Reading a nanobody's interface with UmoC, substitution by substitution

The surface of UmoC that this nanobody covers is mostly helical, with stretches of loop alongside, and it mixes hydrophobic side chains with polar and charged ones. Every structure and outcome here comes from computation, and none from measurement.

The target sequence is: MKELLLTTLCLLSLPAIAMTEKAEQETANALVSGDYQQLRNVAYGMETGSFGHDHNPIAACALRRVILLVNSDKVDMTDFNNEAIACRKIEVTDNQQAWETAFTIAKSISATKKK

The starting nanobody is: EVQLVESGGGLVQPGGSLRLSCAASGRTFLPLFEAWYRQAPGKGRELVAGIYIGGDTEYADSVKGRFTISRDNAKNTLYLQMNSLRPEDTAVYYCVAEYLFSPSSGSNRAGLVAYWGQGTLVTVSS

Predicted complex (target, then binder):
Amino acid sequence: MKELLLTTLCLLSLPAIAMTEKAEQETANALVSGDYQQLRNVAYGMETGSFGHDHNPIAACALRRVILLVNSDKVDMTDFNNEAIACRKIEVTDNQQAWETAFTIAKSISATKKK
Amino acid sequence: EVQLVESGGGLVQPGGSLRLSCAASGRTFLPLFEAWYRQAPGKGRELVAGIYIGGDTEYADSVKGRFTISRDNAKNTLYLQMNSLRPEDTAVYYCVAEYLFSPSSGSNRAGLVAYWGQGTLVTVSS
């Protein structure tokens, strides 16, 4: 008697992309410290949706701008190019939101560091 | 999606104390900024106290020394300790949280997203 091997194809609905707990912690650490490398890592993760981050091109653009604003002593031409690349990926109508977000984050970093 | 639920409002005599709580549900991400606003009858909303993700705080001049904002990250809950209450503190108090990223139900919306609670009434009267 032949046994029929039932291949149960589970229709896996792809879950909505969500930040992992590690990515959440990395984001919080970067926003608290304003650290040059931590901000760059989070910006890349949000730009690409990698390393447990949600794909968030407007936030990635904003973070590249924050790097220029709060780490002027460390930034170089690569950082300006990275801002241009990340911010090219958002709609022109979102550019104001990306700047307002960047200024809010930079203000938060400055307040934490001065206290 | 983030939901904010305030509690702890009520009627209190002048000089009394209340502690407001704001429990956040949904994603448990730390907000960039959390705050209490209040709105008295016939007035606009005003900032009462705020706390940044790094723990730095700010207060309206009218409440400095009397009110203390704090948060419990493990419980994802924001608090406002209100001491030495005065009749002019009578208002609806709102919890607000601003997040850098969108919650899962909010799609790929970027930048700061503000969530508001429904408010809790504080009445300071004899």

Residues are numbered sequentially along each chain, with no antibody numbering scheme. Each step makes one or two substitutions in the binding loops (CDR1, CDR2 and CDR3) of the incumbent, the best design so far, and is compared with it.

Does Y52F with G54E improve or worsen predicted binding? It worsens it. In the starting CDR2, Y52 rests on the target's S108, while G54 grazes its V32 and T112. The variant cannot be placed reliably on UmoC. Losing a hydroxyl could matter, as could pushing a charge toward valine, but the pair does not separate these effects.

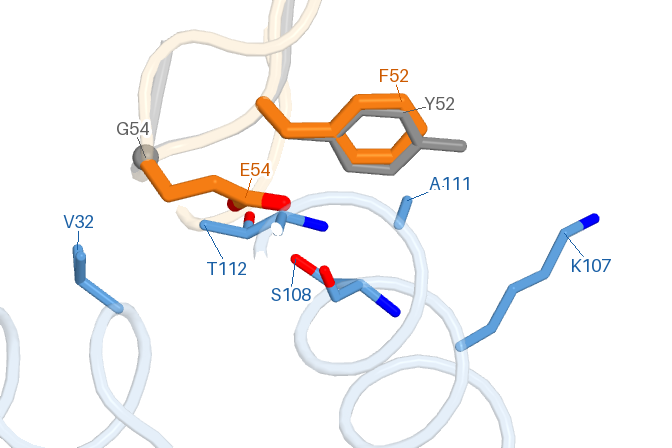
Y52F and G54E, overlaid on the earlier pose near target V32, S108 and T112, with old side chains gray, new ones orange and target residues blue. Throughout, dashed lines are the polar contacts of just the one model drawn; the text follows the consensus of the predictions, so the two can differ.

Is the Y52N and F101I variant going to bind worse? Yes, the prediction is worse. It removes the binder's aromatic rings at 52, against target S108, and at 101, which brushes target N56. No dependable binding pose emerges, so lost packing is only a plausible explanation.

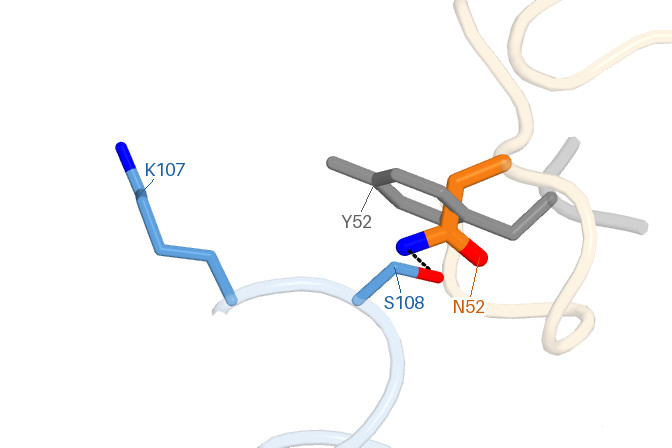
Y52N beside target K107 and S108.

Judge G54N on its own: does predicted binding drop? Yes, it drops. The binder's glycine sits just within reach of target V32 and T112, and with asparagine there the complex becomes uncertain. In this version of the binder, the loop may need glycine's small size or backbone freedom.

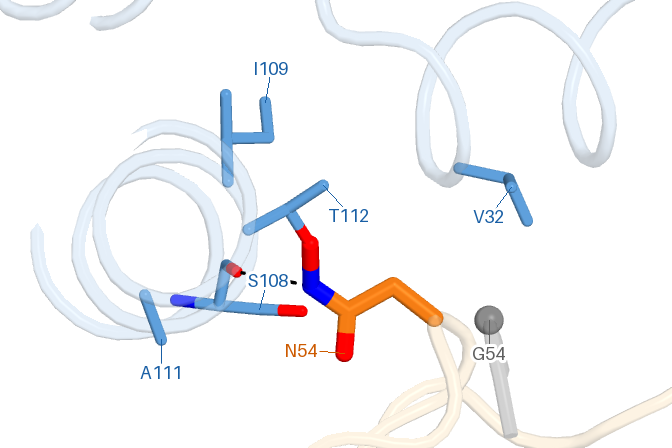
G54N among target V32, S108 and T112.

Could F29S with A110L boost binding? No, it is expected to reduce it, and the start remains the incumbent. The binder's F29 lies against target M19 and E24, and its A110 has a backbone hydrogen bond to target Q97. Serine gives up a broad hydrophobic face and leucine may crowd CDR3, though the variant has no trustworthy pose to confirm either idea.

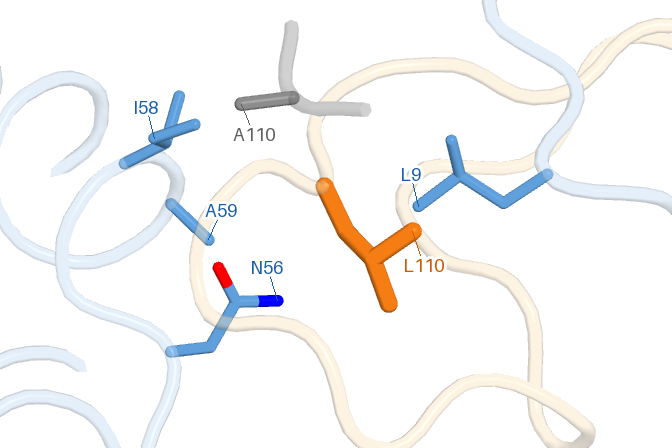
A110L near target N56, I58 and A59.

Is the D56W and A110G variant predicted to bind more strongly? Yes, far more strongly, and both substitutions carry forward. In CDR2, D56 touches target A111 and forms a salt bridge with target K115. Tryptophan packs against both, probably exploiting lysine's long hydrocarbon stem. In CDR3, the backbone hydrogen bond at 110 moves from target Q97 to target N56, and binder R109 gains a salt bridge with target D94. Either substitution, or both, could account for the gain.

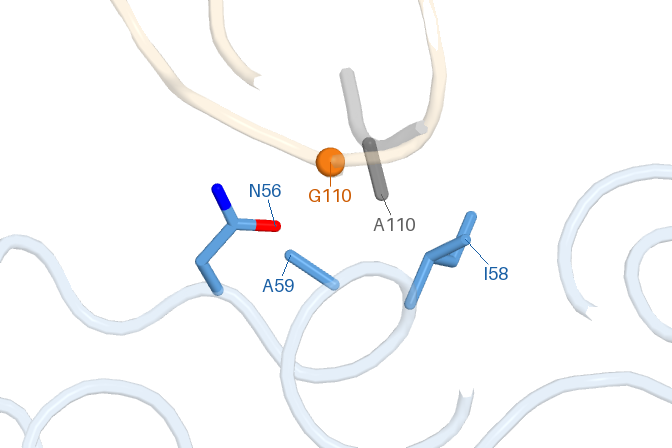
A110G near target N56, I58 and A59.

True or false: with W56D and G106S, predicted binding falls below the incumbent's. True, it falls. The restored aspartate still meets target A111 but lacks tryptophan's contact with target K115, and the bridge from binder R109 to target D94 disappears. Binder position 106 has no lasting contact in either form, which suggests that losing tryptophan is the larger cost.

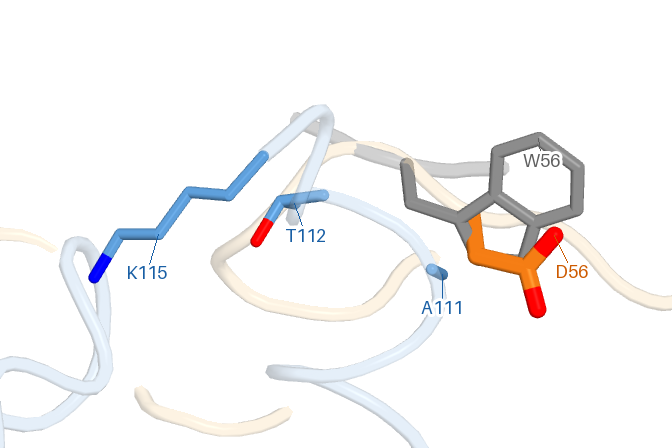
W56D beside target A111, T112 and K115.

Do F29K and I53Y improve or worsen modelled binding? They worsen it greatly. Lysine replaces the ring's packing against target E24 with a salt bridge, and tyrosine meets the same target residues as isoleucine: A28, L31 and V32. Neighboring CDR2 residues gain contacts, but binder L100 leaves target L31. An exposed salt bridge may be poor compensation for a ring, or tyrosine may fit this hydrophobic patch badly.

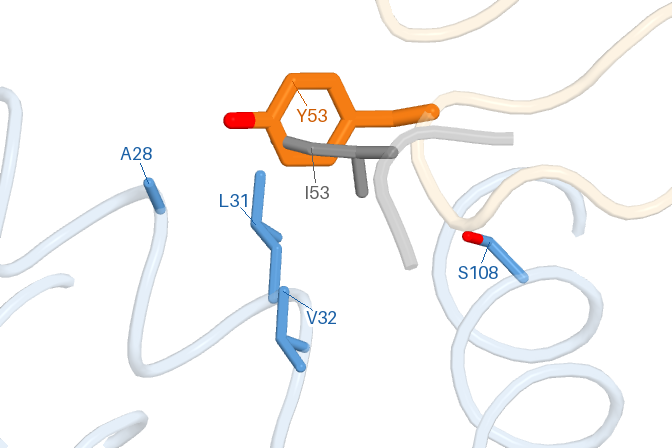
I53Y against target A28, L31 and V32.

Is the F101H and G111R variant going to bind worse? Yes, it is predicted to. Histidine gives up phenylalanine's contact with target M19 and only skims target N56. Arginine, replacing a lightly touching glycine, pairs with target D94 and leans on target Q97. Other contacts form with target T27 and D54, but binder I53 loses target A28 and V32, and binder L100 loses target L31. The lost hydrophobic packing may outweigh the additions.

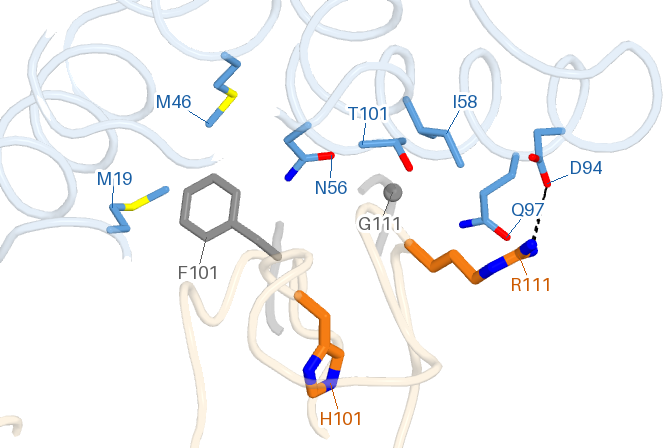
G111R and F101H with target M19, N56, D94 and Q97.

Judge R27N with S105E: does computed binding drop? Yes, it drops. In the incumbent, R27 forms a salt bridge with target E24, and S105 just reaches target A16. Neither replacement holds a steady contact. The shorter, neutral asparagine cannot supply that charge pairing, a likely cost, although the added glutamate may contribute.

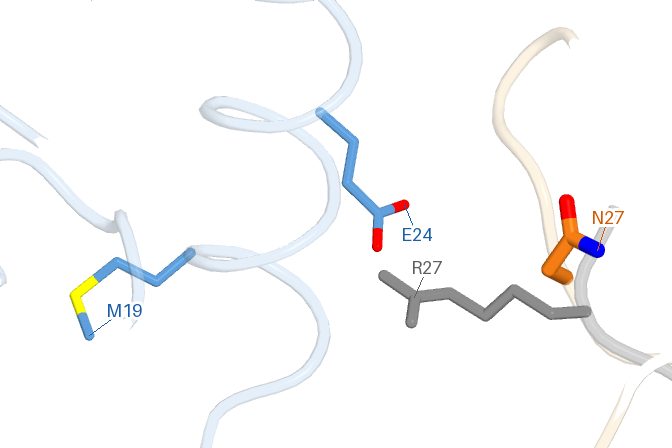
R27N near target M19 and E24.

Could F101R boost binding? Yes, it is predicted to, and this variant becomes the incumbent. Phenylalanine packs against target M19, whereas arginine makes a backbone hydrogen bond with N56 in a target loop. CDR1 also engages more, with F29 meeting target M19 and T27 and L30 meeting target T27, while binder L100 lets go of target L31 and A59. This lone substitution earns the credit, though the benefit may come from how the loops resettle as much as from its charge.

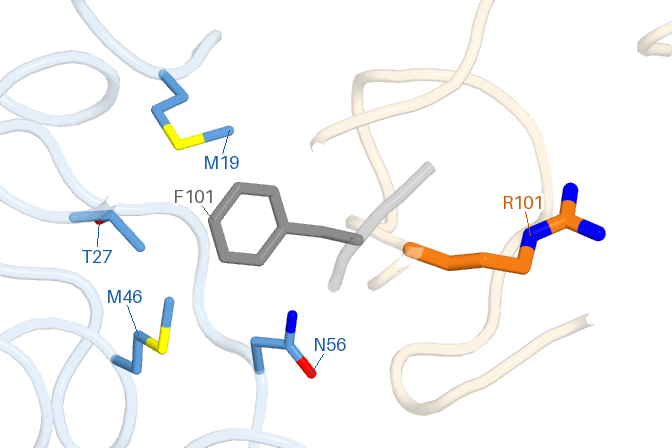
F101R among target M19, T27, M46 and N56.

Is the L30K and G110F variant predicted to bind more strongly? No, more weakly. The binder's L30 covers target T27 and A28, while lysine finds no stable partner. At 110, phenylalanine turns glycine's glancing contacts into packing against target N56 and P57. Binder L100 gains target M46 and A59, but binder F29 loses target T27, and binder S104 loses its hydrogen bonding to target D54. Both loops appear to be disturbed.

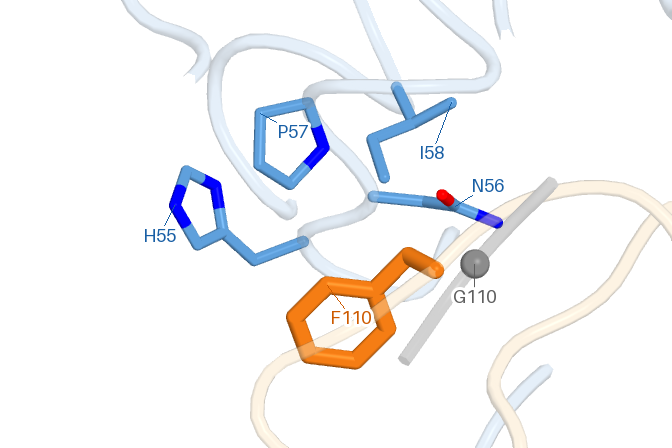
G110F beside target H55, N56, P57 and I58.

True or false: with L32T and G110L, the nanobody is expected to bind less well than the incumbent. True, and by a wide margin. The binder's L32 sits on target T104 and I105, a surface that the smaller, more polar threonine probably covers poorly. Its G110 lies close to target N56, I58 and Q97, where leucine may not fit. Both readings are tentative, since the variant settles into no convincing pose.

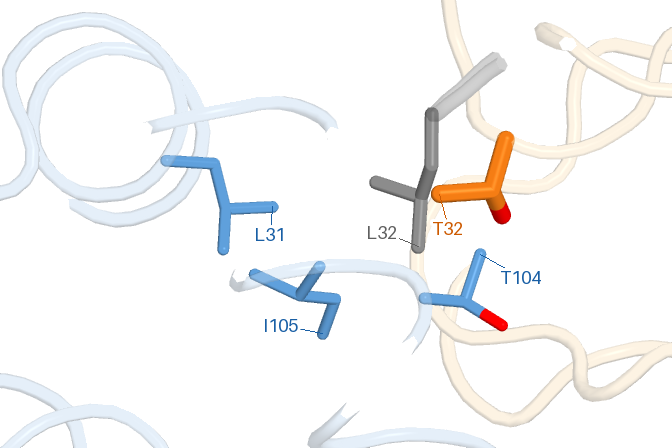
L32T near target L31, T104 and I105.

Does G54N with L112S improve or worsen predicted binding? It improves it, and both substitutions are kept. Where glycine hardly reached the target, asparagine packs against its V32 and S108 and hydrogen bonds to the S108 backbone. Serine retains leucine's backbone hydrogen bonds to target Q97 and T101 and its packing on T101, and adds a hydrogen bond to that threonine. Binder W56 also gains target K107, and binder E98 gains packing and a hydrogen bond at target T104.

G54N alone fares worse in the starting design, so its effect may depend on the substitutions adopted since, or L112S may be supplying the gain.

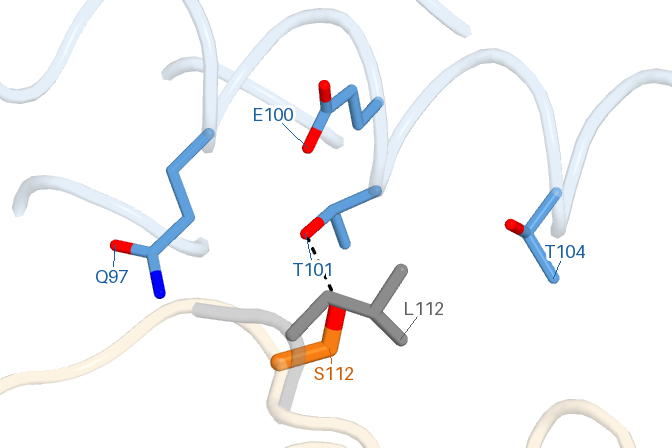
L112S beside target Q97, T101 and T104.

Is the F29S and R109S variant going to bind worse? Yes, modelled binding is worse. Serine at 29 abandons the ring's contacts with target M19 and E24, and serine at 109 exchanges the salt bridge to target D94 for a faint touch on target N56. Binder L30 also comes off target T27 and A28, and binder E98 loses its hydrogen bond to target T104. Either shortened side chain could be responsible.

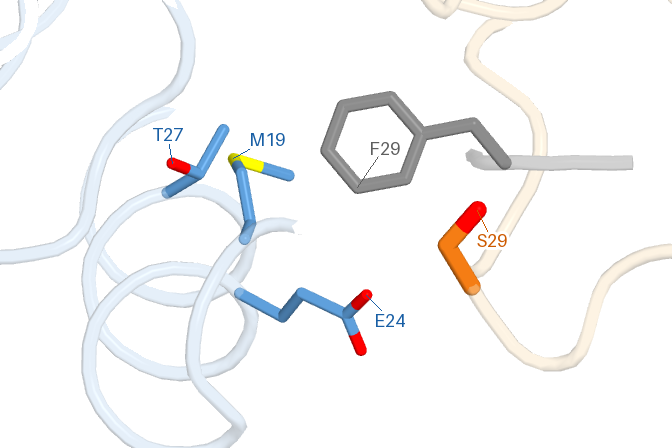
F29S near target M19, E24 and T27.

Judge F29S with N54A: does predicted binding drop? Yes, sharply. Serine loses target M19 and scarcely reaches target E24. Alanine still packs against target V32 and S108, with a backbone hydrogen bond to the latter. Further off, binder L30 loses target T27 and binder E98 loses target T104. The local contacts point toward the missing ring, but do not explain why this drop is so large.

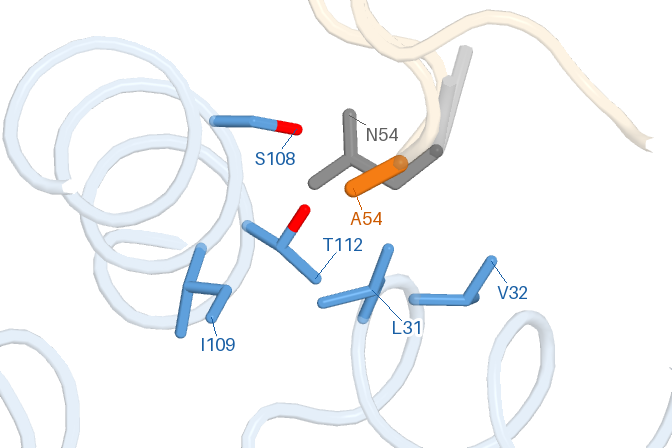
N54A among target V32, S108 and T112.

Could F29L with W56D boost binding? No, it is expected to reduce it. Leucine keeps phenylalanine's partners, target M19 and E24. Aspartate trades tryptophan's packing along target K107, S108 and A111 for hydrogen bonds to target T112 and a salt bridge with target K115. Binder N54 gains hydrogen bonds but stops packing on target S108, and binder E58 loses its salt bridge to target K107. The new polar contacts seem not to replace a broad aromatic surface, though leucine may share the blame.

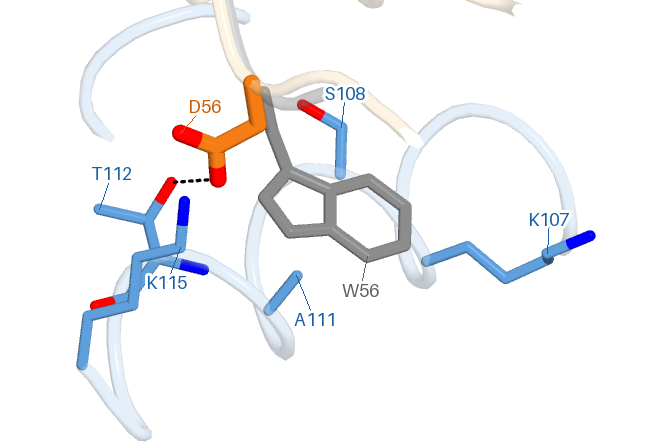
W56D beside target K107, S108, A111, T112 and K115.

The best design overall carries G54N, D56W, F101R, A110G and L112S. It ranks far above the start, and its interface is predicted with confidence.

Its sequence is: EVQLVESGGGLVQPGGSLRLSCAASGRTFLPLFEAWYRQAPGKGRELVAGIYINGWTEYADSVKGRFTISRDNAKNTLYLQMNSLRPEDTAVYYCVAEYLRSPSSGSNRGGSVAYWGQGTLVTVSS

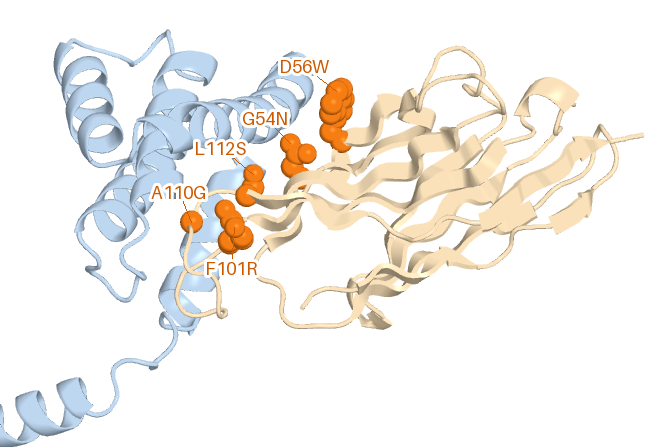
The final complex, with UmoC pale blue, the binder pale orange and side chains that differ from the start as orange spheres.

What does UmoC want from a binder? In CDR1, the predictions favor hydrophobic side chains: F29 on target M19 and E24, L30 on target T27 and A28, and L32 on target I105. In CDR2, they favor Y52 and W56 along the target helix from T104 to A111, with aliphatic I53 on target L31. Binder N54 fits against target V32 and S108, but is favored only alongside other substitutions.

In CDR3, the preferred chemistry is more polar: R101 at target N56, R109 opposite target D94, S112 at target T101, and S102 and S104 hydrogen bonding to target D54, with a small glycine at binder position 110.

The predictions discourage replacing the binder's rings at 29, 52 and 56, making 30 or 32 polar, and adding bulk at 53, 110 or 111. Those warnings come from paired substitutions, so each is an inference. Above all, they argue against buying a new salt bridge at the expense of hydrophobic packing.